# Computed sequence changes in a two-helix minibinder against a YybH family protein

The target was a YybH family protein from *Endozoicomonas*; the sequence used may be one domain of it. The binder was a 67-residue minibinder.

Target sequence: MMLINEIFPAVESASRAWRMAFNSGDLIGFSAFYEKNAVLHISPFGSYSGVDEIKAFWQSLIDQDLKVLEYFGIQMTRVAGDQIILRGSWTMNKASGLIHKELWALQDNGYVLMREAELEAVV

Starting binder sequence: MEEQYPFSDDTKEELLKKIKKYKKAFIKLVEYYLKKAKKDPSFLEKLIILKENYIRDLKQLARKLNQ

The two are predicted to dock like this:
């Protein structure tokens, strides 16, 4: 059973590591951030199910020279005993938008993984 | 009660640079959502969310700058 004070720092660290991986331009290890059946909803682009589709989507943005991803106005709230929703806004060099939901769930092995994301992009 | 604040080791100068960058992104998003709201009022909810996020971040930065 994870202490309540440890899940928030774990999610903050994982979400930050995800941004660092995107910003490095190399998504080789990207699958490690996601649950097997994770879903990304990102308007206006669509929905992507499973790590392979999600990774391909983010790779396509990197290929289009989108970079320098930063979040601002982050708020995290605990939902259910083992899940955190992160909300906020984001910016890149050529786009910005909203983070309606980054749902991170605590796993049996003690790591947190992204189960679902609901994002909005303004290009 | 258990909301996490953004963690930052930035200097005051680095924080001020972030404020300028975030302001630019905020203004572009405000203009976009206002334009969309003319045809679809539901975009006003997105504008409210954006403003809440920006205010939350500014309050965190203001606290850091005053300490």

The target site combined a strand surface (E70, F72, Q75, S89, L98, E120, V122) with nearby loop residues, including G73 and I74. Two binder helices lay across it. In helix 1, K21 formed a salt bridge with target E70, L29 packed against S96, G97 and V122, and Y33 met L98 and E120. In helix 2, K46 formed a salt bridge with E120, I49 and L50 covered L98, N53 bonded to G88 and S89, and R56 reached G73 and Q75. The site therefore offered both greasy patches and acidic side chains.

All structures and binding outcomes described here were computed, and none has been tested by experiment. Each mutant was compared with the baseline, meaning the best-ranked design up to that point.

## 1. Mutant Q4V + P6E + L29M

Three changes were made together. In the N-terminal loop, Q4 had only marginal contact with target F8, P9 and M76, and P6 had no lasting contact. In helix 1, L29 packed against S96, G97 and V122.

The mutant outperformed the starting design in silico and became the baseline. V4 now packed against Q75, E6 packed against and hydrogen-bonded to the same residue, and M29 kept all of L29's contacts. The new loop contacts with Q75 may have helped, but the three changes were not separated, so none can be credited alone.

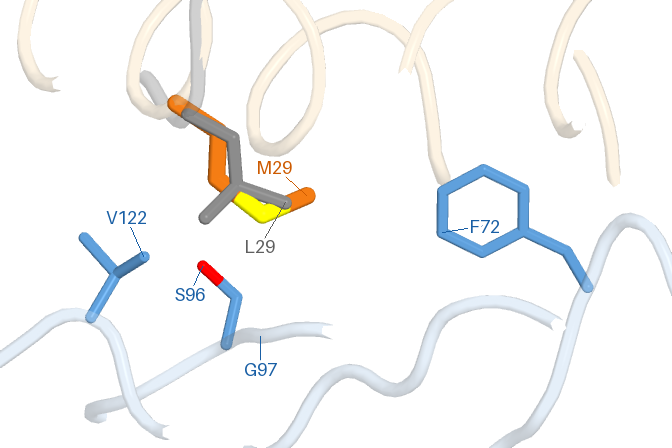
Close-up of L29M with target residues F72, S96, G97 and V122; the old side chain is gray, the new one orange and the target's residues blue. Here and below, any dashes link polar atoms that lie close in one sampled model; some don't hold up in repeat predictions, and the text doesn't count them.

## 2. Mutant K21R

K21 sat in helix 1, where it packed against target E70 and formed a salt bridge with it. The change to arginine kept the positive charge but altered the shape of the side chain's end.

The mutant performed on par with the baseline in silico, and K21 was retained. R21 preserved the salt bridge with E70, although the closer packing was no longer seen. The likely reason for the even result is that both side chains supply the positive charge that faces this acidic residue.

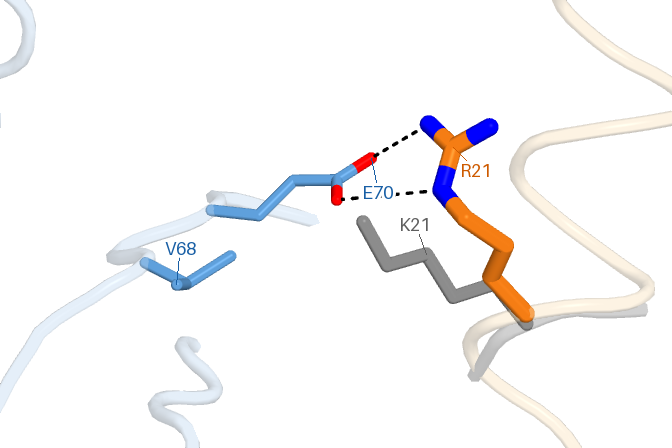
Close-up of K21R with target residues V68 and E70.

## 3. Mutant R56M

R56, in helix 2, packed against target G73 and Q75 and hydrogen-bonded to the backbone of G73. Methionine is also long and flexible, but it has no charge and cannot make that hydrogen bond.

In silico, the mutant underperformed the baseline by a wide margin and was dropped. M56 still packed against G73 and Q75, but the bond to the G73 backbone was gone, as were the contacts of V4 and E6 with Q75. The loss of arginine's polar, charged end probably mattered, since packing at position 56 was maintained.

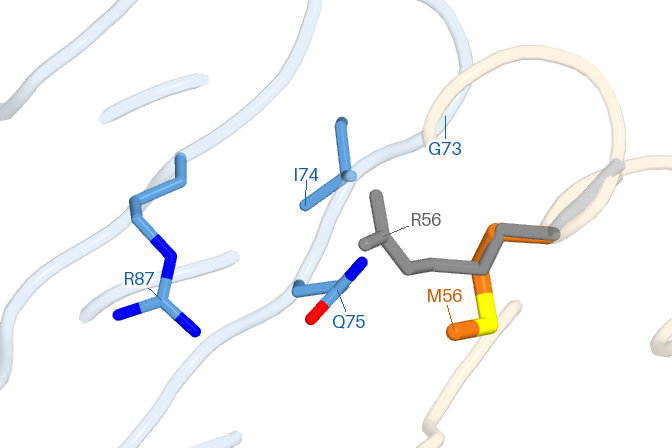
Close-up of R56M with target residues G73, I74, Q75 and R87.

## 4. Mutant Y22F + Y33E + K46N

This mutant changed three interface positions. Y22 packed against target F72 and T91. Y33 packed against L98, E120 and V122 and hydrogen-bonded to E120. K46, across in helix 2, packed against E120 and formed a salt bridge with it.

The combination fell far short of the baseline in silico, so all three original residues were kept. F22 packed against F72 and S89, while N46 packed against L98 and hydrogen-bonded to E120. E33, however, sat near E120 with the same negative charge. Repulsion there, together with the loss of K46's positive charge, is a plausible cause, but the combination does not show how much each change contributed.

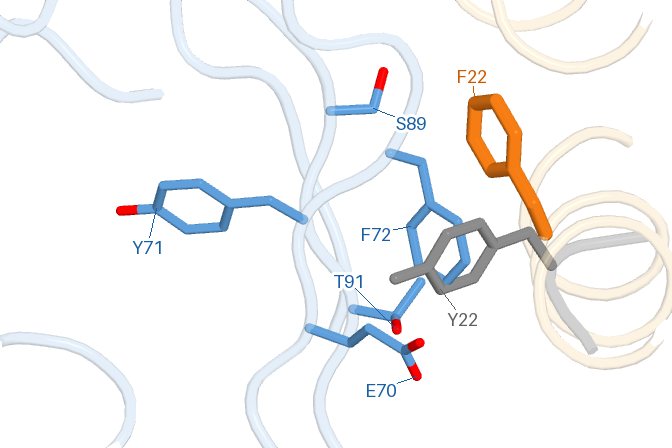
Close-up of Y22F with target residues E70, Y71, F72, S89 and T91.

## 5. Mutant E52K

E52 lay in helix 2 and had no lasting contact with the target. The change to lysine replaced a negative charge with a positive one.

Despite that apparent lack of involvement, the mutant underperformed greatly in silico, and E52 stayed in the baseline. The binder could no longer be placed reliably on the target, so no new contacts can be read for K52. The contacts do not explain this result; the charge reversal is the plainest difference, but how it acted is unclear.

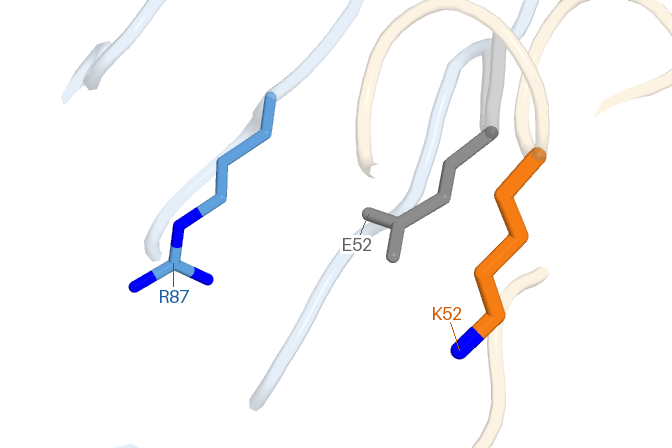
Close-up of E52K with target residue R87.

## 6. Mutant I49V

I49, in helix 2, packed against target L98. Valine is also greasy but is one carbon shorter.

The baseline remained well ahead of this mutant in silico, and I49 was kept. V49 had no lasting contact with the target. The shorter side chain may have filled the space beside L98 less well, although the loss of one contact seems a thin explanation for so large a drop.

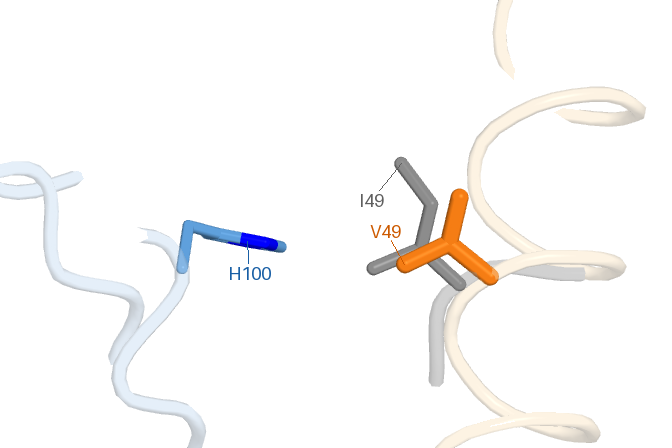
Close-up of I49V, with the old binder laid onto the new pose and target residue H100 shown.

## 7. Mutant R56N

This mutant returned to R56, which in the baseline packed against target G73 and Q75 and hydrogen-bonded to the G73 backbone. Asparagine is polar, but it is much shorter and uncharged.

The change underperformed by a wide margin in silico and was not carried forward. N56 packed only against Q75. Its contact with G73 was lost, including the hydrogen bond, and V4 no longer packed against Q75. Polarity alone was apparently not enough here; a likely reason is that asparagine lacked arginine's length and charge.

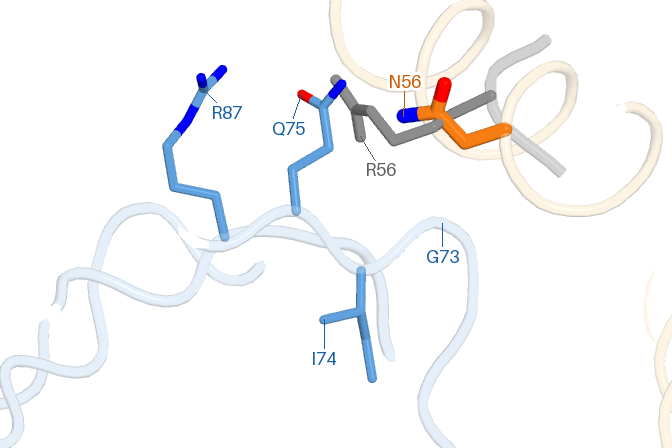
Close-up of R56N with target residues G73, I74, Q75 and R87.

## 8. Mutant Y33E

Y33 was changed on its own this time. In helix 1, it packed against target L98, E120 and V122 and hydrogen-bonded to E120. Glutamate replaced the aromatic ring with a smaller, negatively charged side chain.

In silico, this single change underperformed severely, and Y33 was retained. The model gave no dependable placement, so contacts for E33 cannot be assigned. A negative charge introduced near E120, along with the loss of the ring, offers a reasonable explanation.

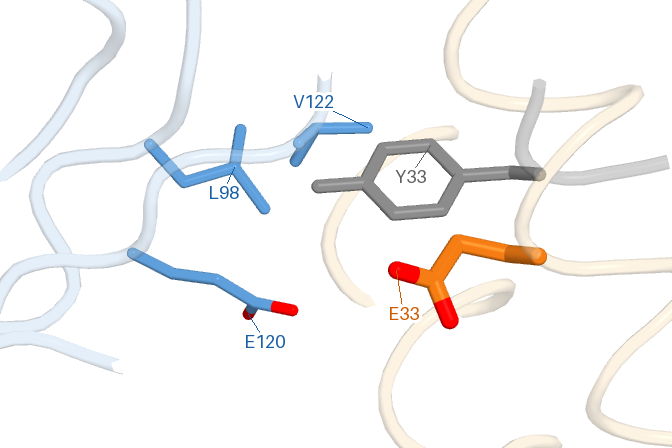
Close-up of Y33E with target residues L98, E120 and V122.

## 9. Mutant Y33F

The same position was then changed to phenylalanine, which keeps tyrosine's ring but removes its hydroxyl. The baseline Y33 packed against target L98, E120 and V122 and hydrogen-bonded to E120.

This mutant and the baseline were nearly level in silico, and Y33 stayed in place. F33 still packed against L98 and V122 but lost its contacts with E120, and I49 no longer packed against L98. The retained aromatic ring probably accounts for most of what this position contributes, with the hydroxyl adding little to the predicted binding.

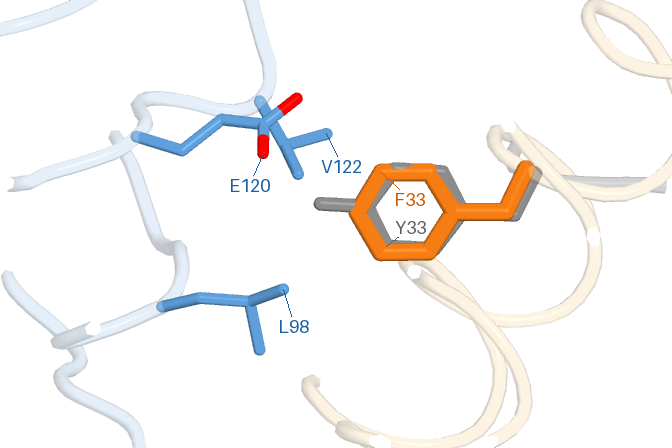
Close-up of Y33F with target residues L98, E120 and V122.

## 10. Mutant M29Y

M29, introduced with the first mutant, packed against target S96, G97 and V122 from helix 1. Tyrosine is bulkier and more rigid, and it carries a hydroxyl.

The change underperformed by a large margin in silico, leaving M29 in the baseline. Y29 gained a hydrogen bond to S96 and still packed against S96 and V122, but it lost G97. Elsewhere, Y33 stopped packing against L98 and E120, and E3 lost its packing against R78. The larger ring may have fitted poorly and disturbed its surroundings, at a cost the new hydrogen bond did not repay.

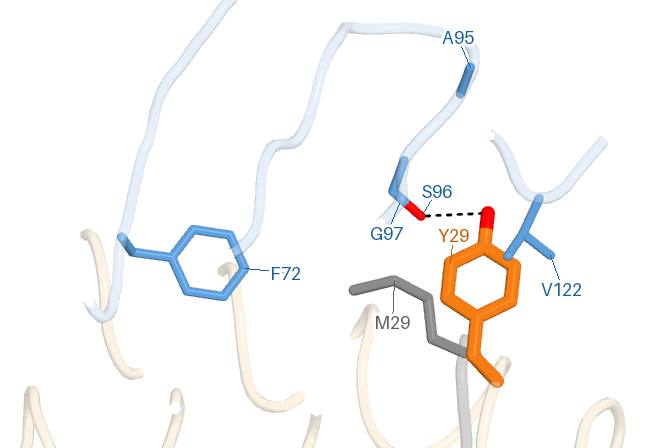
Close-up of M29Y with target residues F72, A95, S96, G97 and V122.

## 11. Mutant N53T

N53, in helix 2, packed against target G88, hydrogen-bonded to its backbone and also hydrogen-bonded to S89. Threonine is a similarly small polar residue.

The predicted result was about even with the baseline, so N53 was kept. T53 packed against both G88 and S89, but neither hydrogen bond appeared. The maintained packing by another compact side chain may have offset those losses.

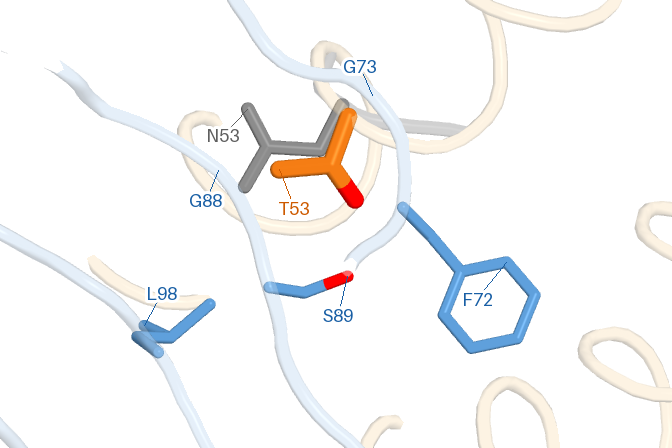
Close-up of N53T with target residues F72, G73, G88, S89 and L98.

## 12. Mutant E3Y + N53I + Y54F

Three changes were combined. E3, in the loop, packed against target F8 and R78, formed a salt bridge with R78 and shared a backbone-to-backbone hydrogen bond with it. N53 held G88 and S89 as before, while Y54 had no lasting target contact.

The mutant was far behind the baseline in silico, and none of its changes was adopted. Y3 packed only against F8. I53 packed against G88 and S89 without hydrogen bonds, and F54 remained uninvolved. E6 also lost its contacts with Q75, and L50 its packing against L98. The loss of charge pairing at R78 and of polar contacts at position 53 may both have contributed, but their effects cannot be separated.

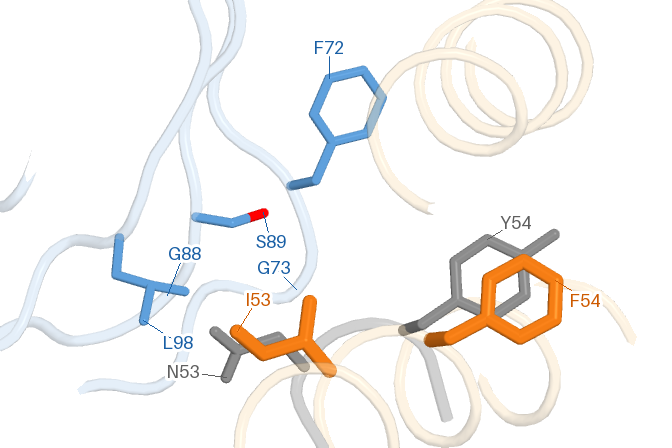
Close-up of N53I and Y54F with target residues F72, G73, G88, S89 and L98.

## 13. Mutant K21E + I49V + E52H

This mutant changed K21, which packed against and formed a salt bridge with target E70; I49, which packed against L98; and E52, which had no lasting contact.

It underperformed greatly in silico, and the baseline was unchanged. No reliable placement emerged, so no new contacts can be described. Putting a negative charge at position 21, opposite E70, would be expected to hurt, but I49V had already done poorly alone, and the combination does not isolate K21E or E52H.

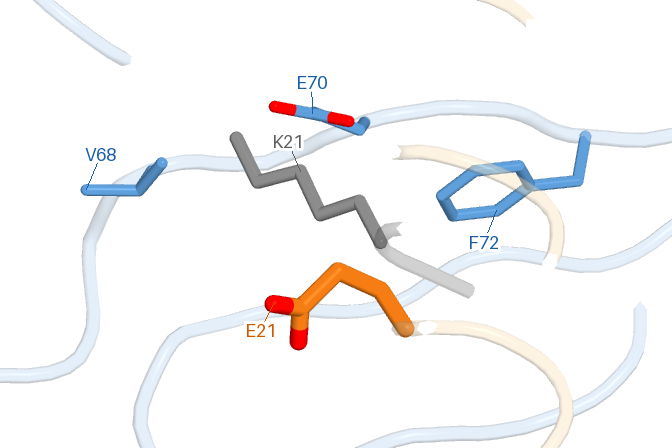
Close-up of K21E with target residues V68, E70 and F72.

## 14. Mutant K46R

K46, in helix 2, packed against target E120 and formed a salt bridge with it. Arginine kept the positive charge on a larger end group.

The mutant outperformed the baseline in silico, and R46 was carried forward. The new side chain kept both contacts with E120 and also packed against L98. This additional contact may explain the gain, since the charge pairing itself was unchanged.

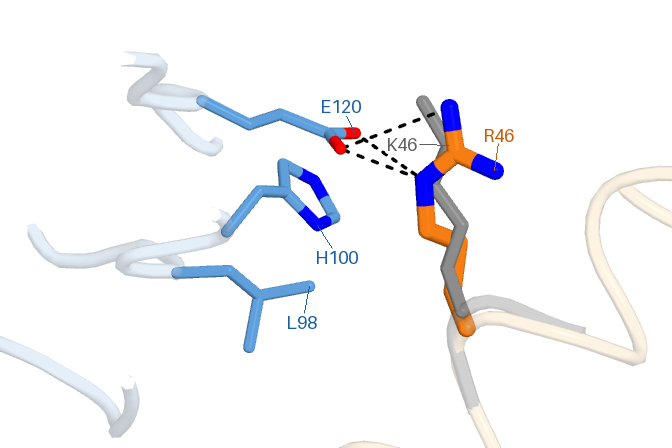
Close-up of K46R with target residues L98, H100 and E120.

## 15. Mutant D57S

D57, in helix 2, packed against target F72 and hydrogen-bonded to the backbone of G73. Serine is smaller and uncharged.

This change also outperformed the baseline in silico, making S57 part of the new one. S57 still packed against F72 but lost the bond to G73, while Q60 gained a hydrogen bond to the backbone of I74. There were losses too: E3's salt bridge with R78, K18's packing against F72 and R46's packing against L98. Removing a charge beside greasy F72 may have helped, though the mixed contacts do not settle the matter.

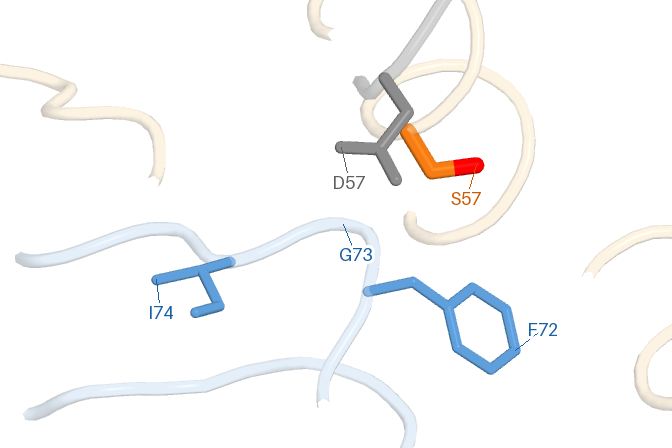
Close-up of D57S with target residues F72, G73 and I74.

## 16. Mutant K21R

The K21R change was repeated in the new baseline, where K21 formed a salt bridge with target E70.

Again, the mutant was neither clearly ahead nor behind in silico, and K21 remained. R21 formed the same salt bridge. As before, the shared positive charge is the likely reason the two residues were interchangeable.

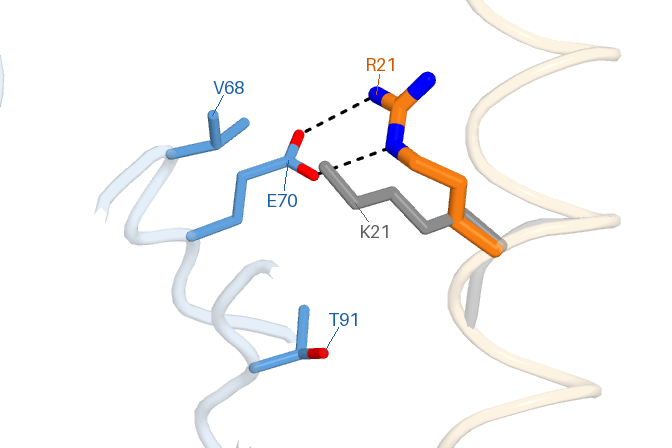
Close-up of K21R with target residues V68, E70 and T91.

## 17. Mutant R46K

This mutant restored lysine at position 46. In the current baseline, R46 packed against target E120 and formed a salt bridge with it, but no longer packed against L98.

Performance in silico was essentially unchanged, and R46 was retained. K46 reproduced both contacts with E120. With the L98 contact already absent, arginine probably had little left to offer over lysine.

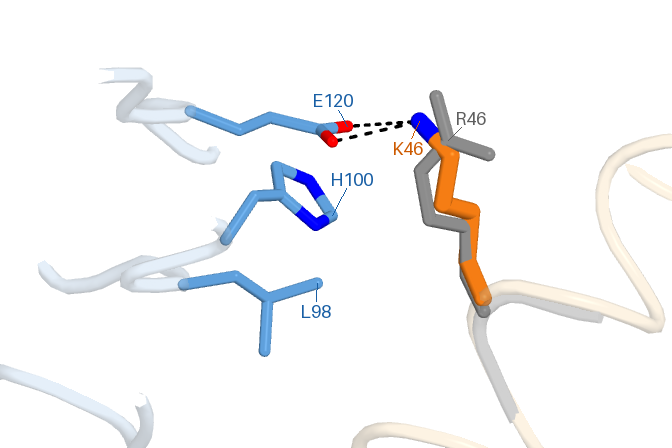
Close-up of R46K with target residues L98, H100 and E120.

## Final design

The best design overall was the baseline established by D57S. It combined Q4V, P6E, L29M, K46R and D57S, and it outperformed the starting design by a wide margin in silico.

Final binder sequence: MEEVYEFSDDTKEELLKKIKKYKKAFIKMVEYYLKKAKKDPSFLERLIILKENYIRSLKQLARKLNQ

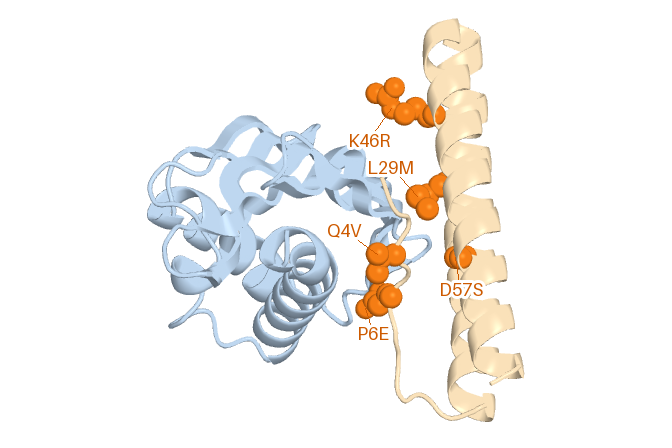
The whole final complex, with the target pale blue, the binder pale orange and the side chains that differ from the start shown as orange spheres.

## What this target asks of a binder

The predictions favor positive charge at two places: position 21, facing target E70, and position 46, facing E120. Lysine and arginine were equivalent at position 21. At position 46, arginine's advantage appeared in one background but not in the later one, so the charge is the firmer lesson.

Position 33 needs an aromatic ring beside L98 and V122. Tyrosine and phenylalanine performed alike, whereas glutamate, near acidic E120, should be avoided. Position 29 favors a flexible, greasy side chain against S96, G97 and V122; methionine was predicted to serve better than tyrosine, while its merit over leucine was never isolated. Isoleucine is preferred to valine at position 49, near L98, though contacts only partly explain why.

Position 56 favors arginine, which combines length, charge and a hydrogen bond to the G73 backbone; neither methionine nor asparagine replaced it. Position 53 accepts a small polar residue near G88 and S89, while isoleucine remains doubtful because it was tested only in combination. Serine is favored over aspartate at position 57, beside F72.

Finally, a residue without target contacts is not necessarily free to change: E52K was predicted to be very damaging. The loop changes Q4V and P6E belong to a favorable combination, but their separate value is unknown.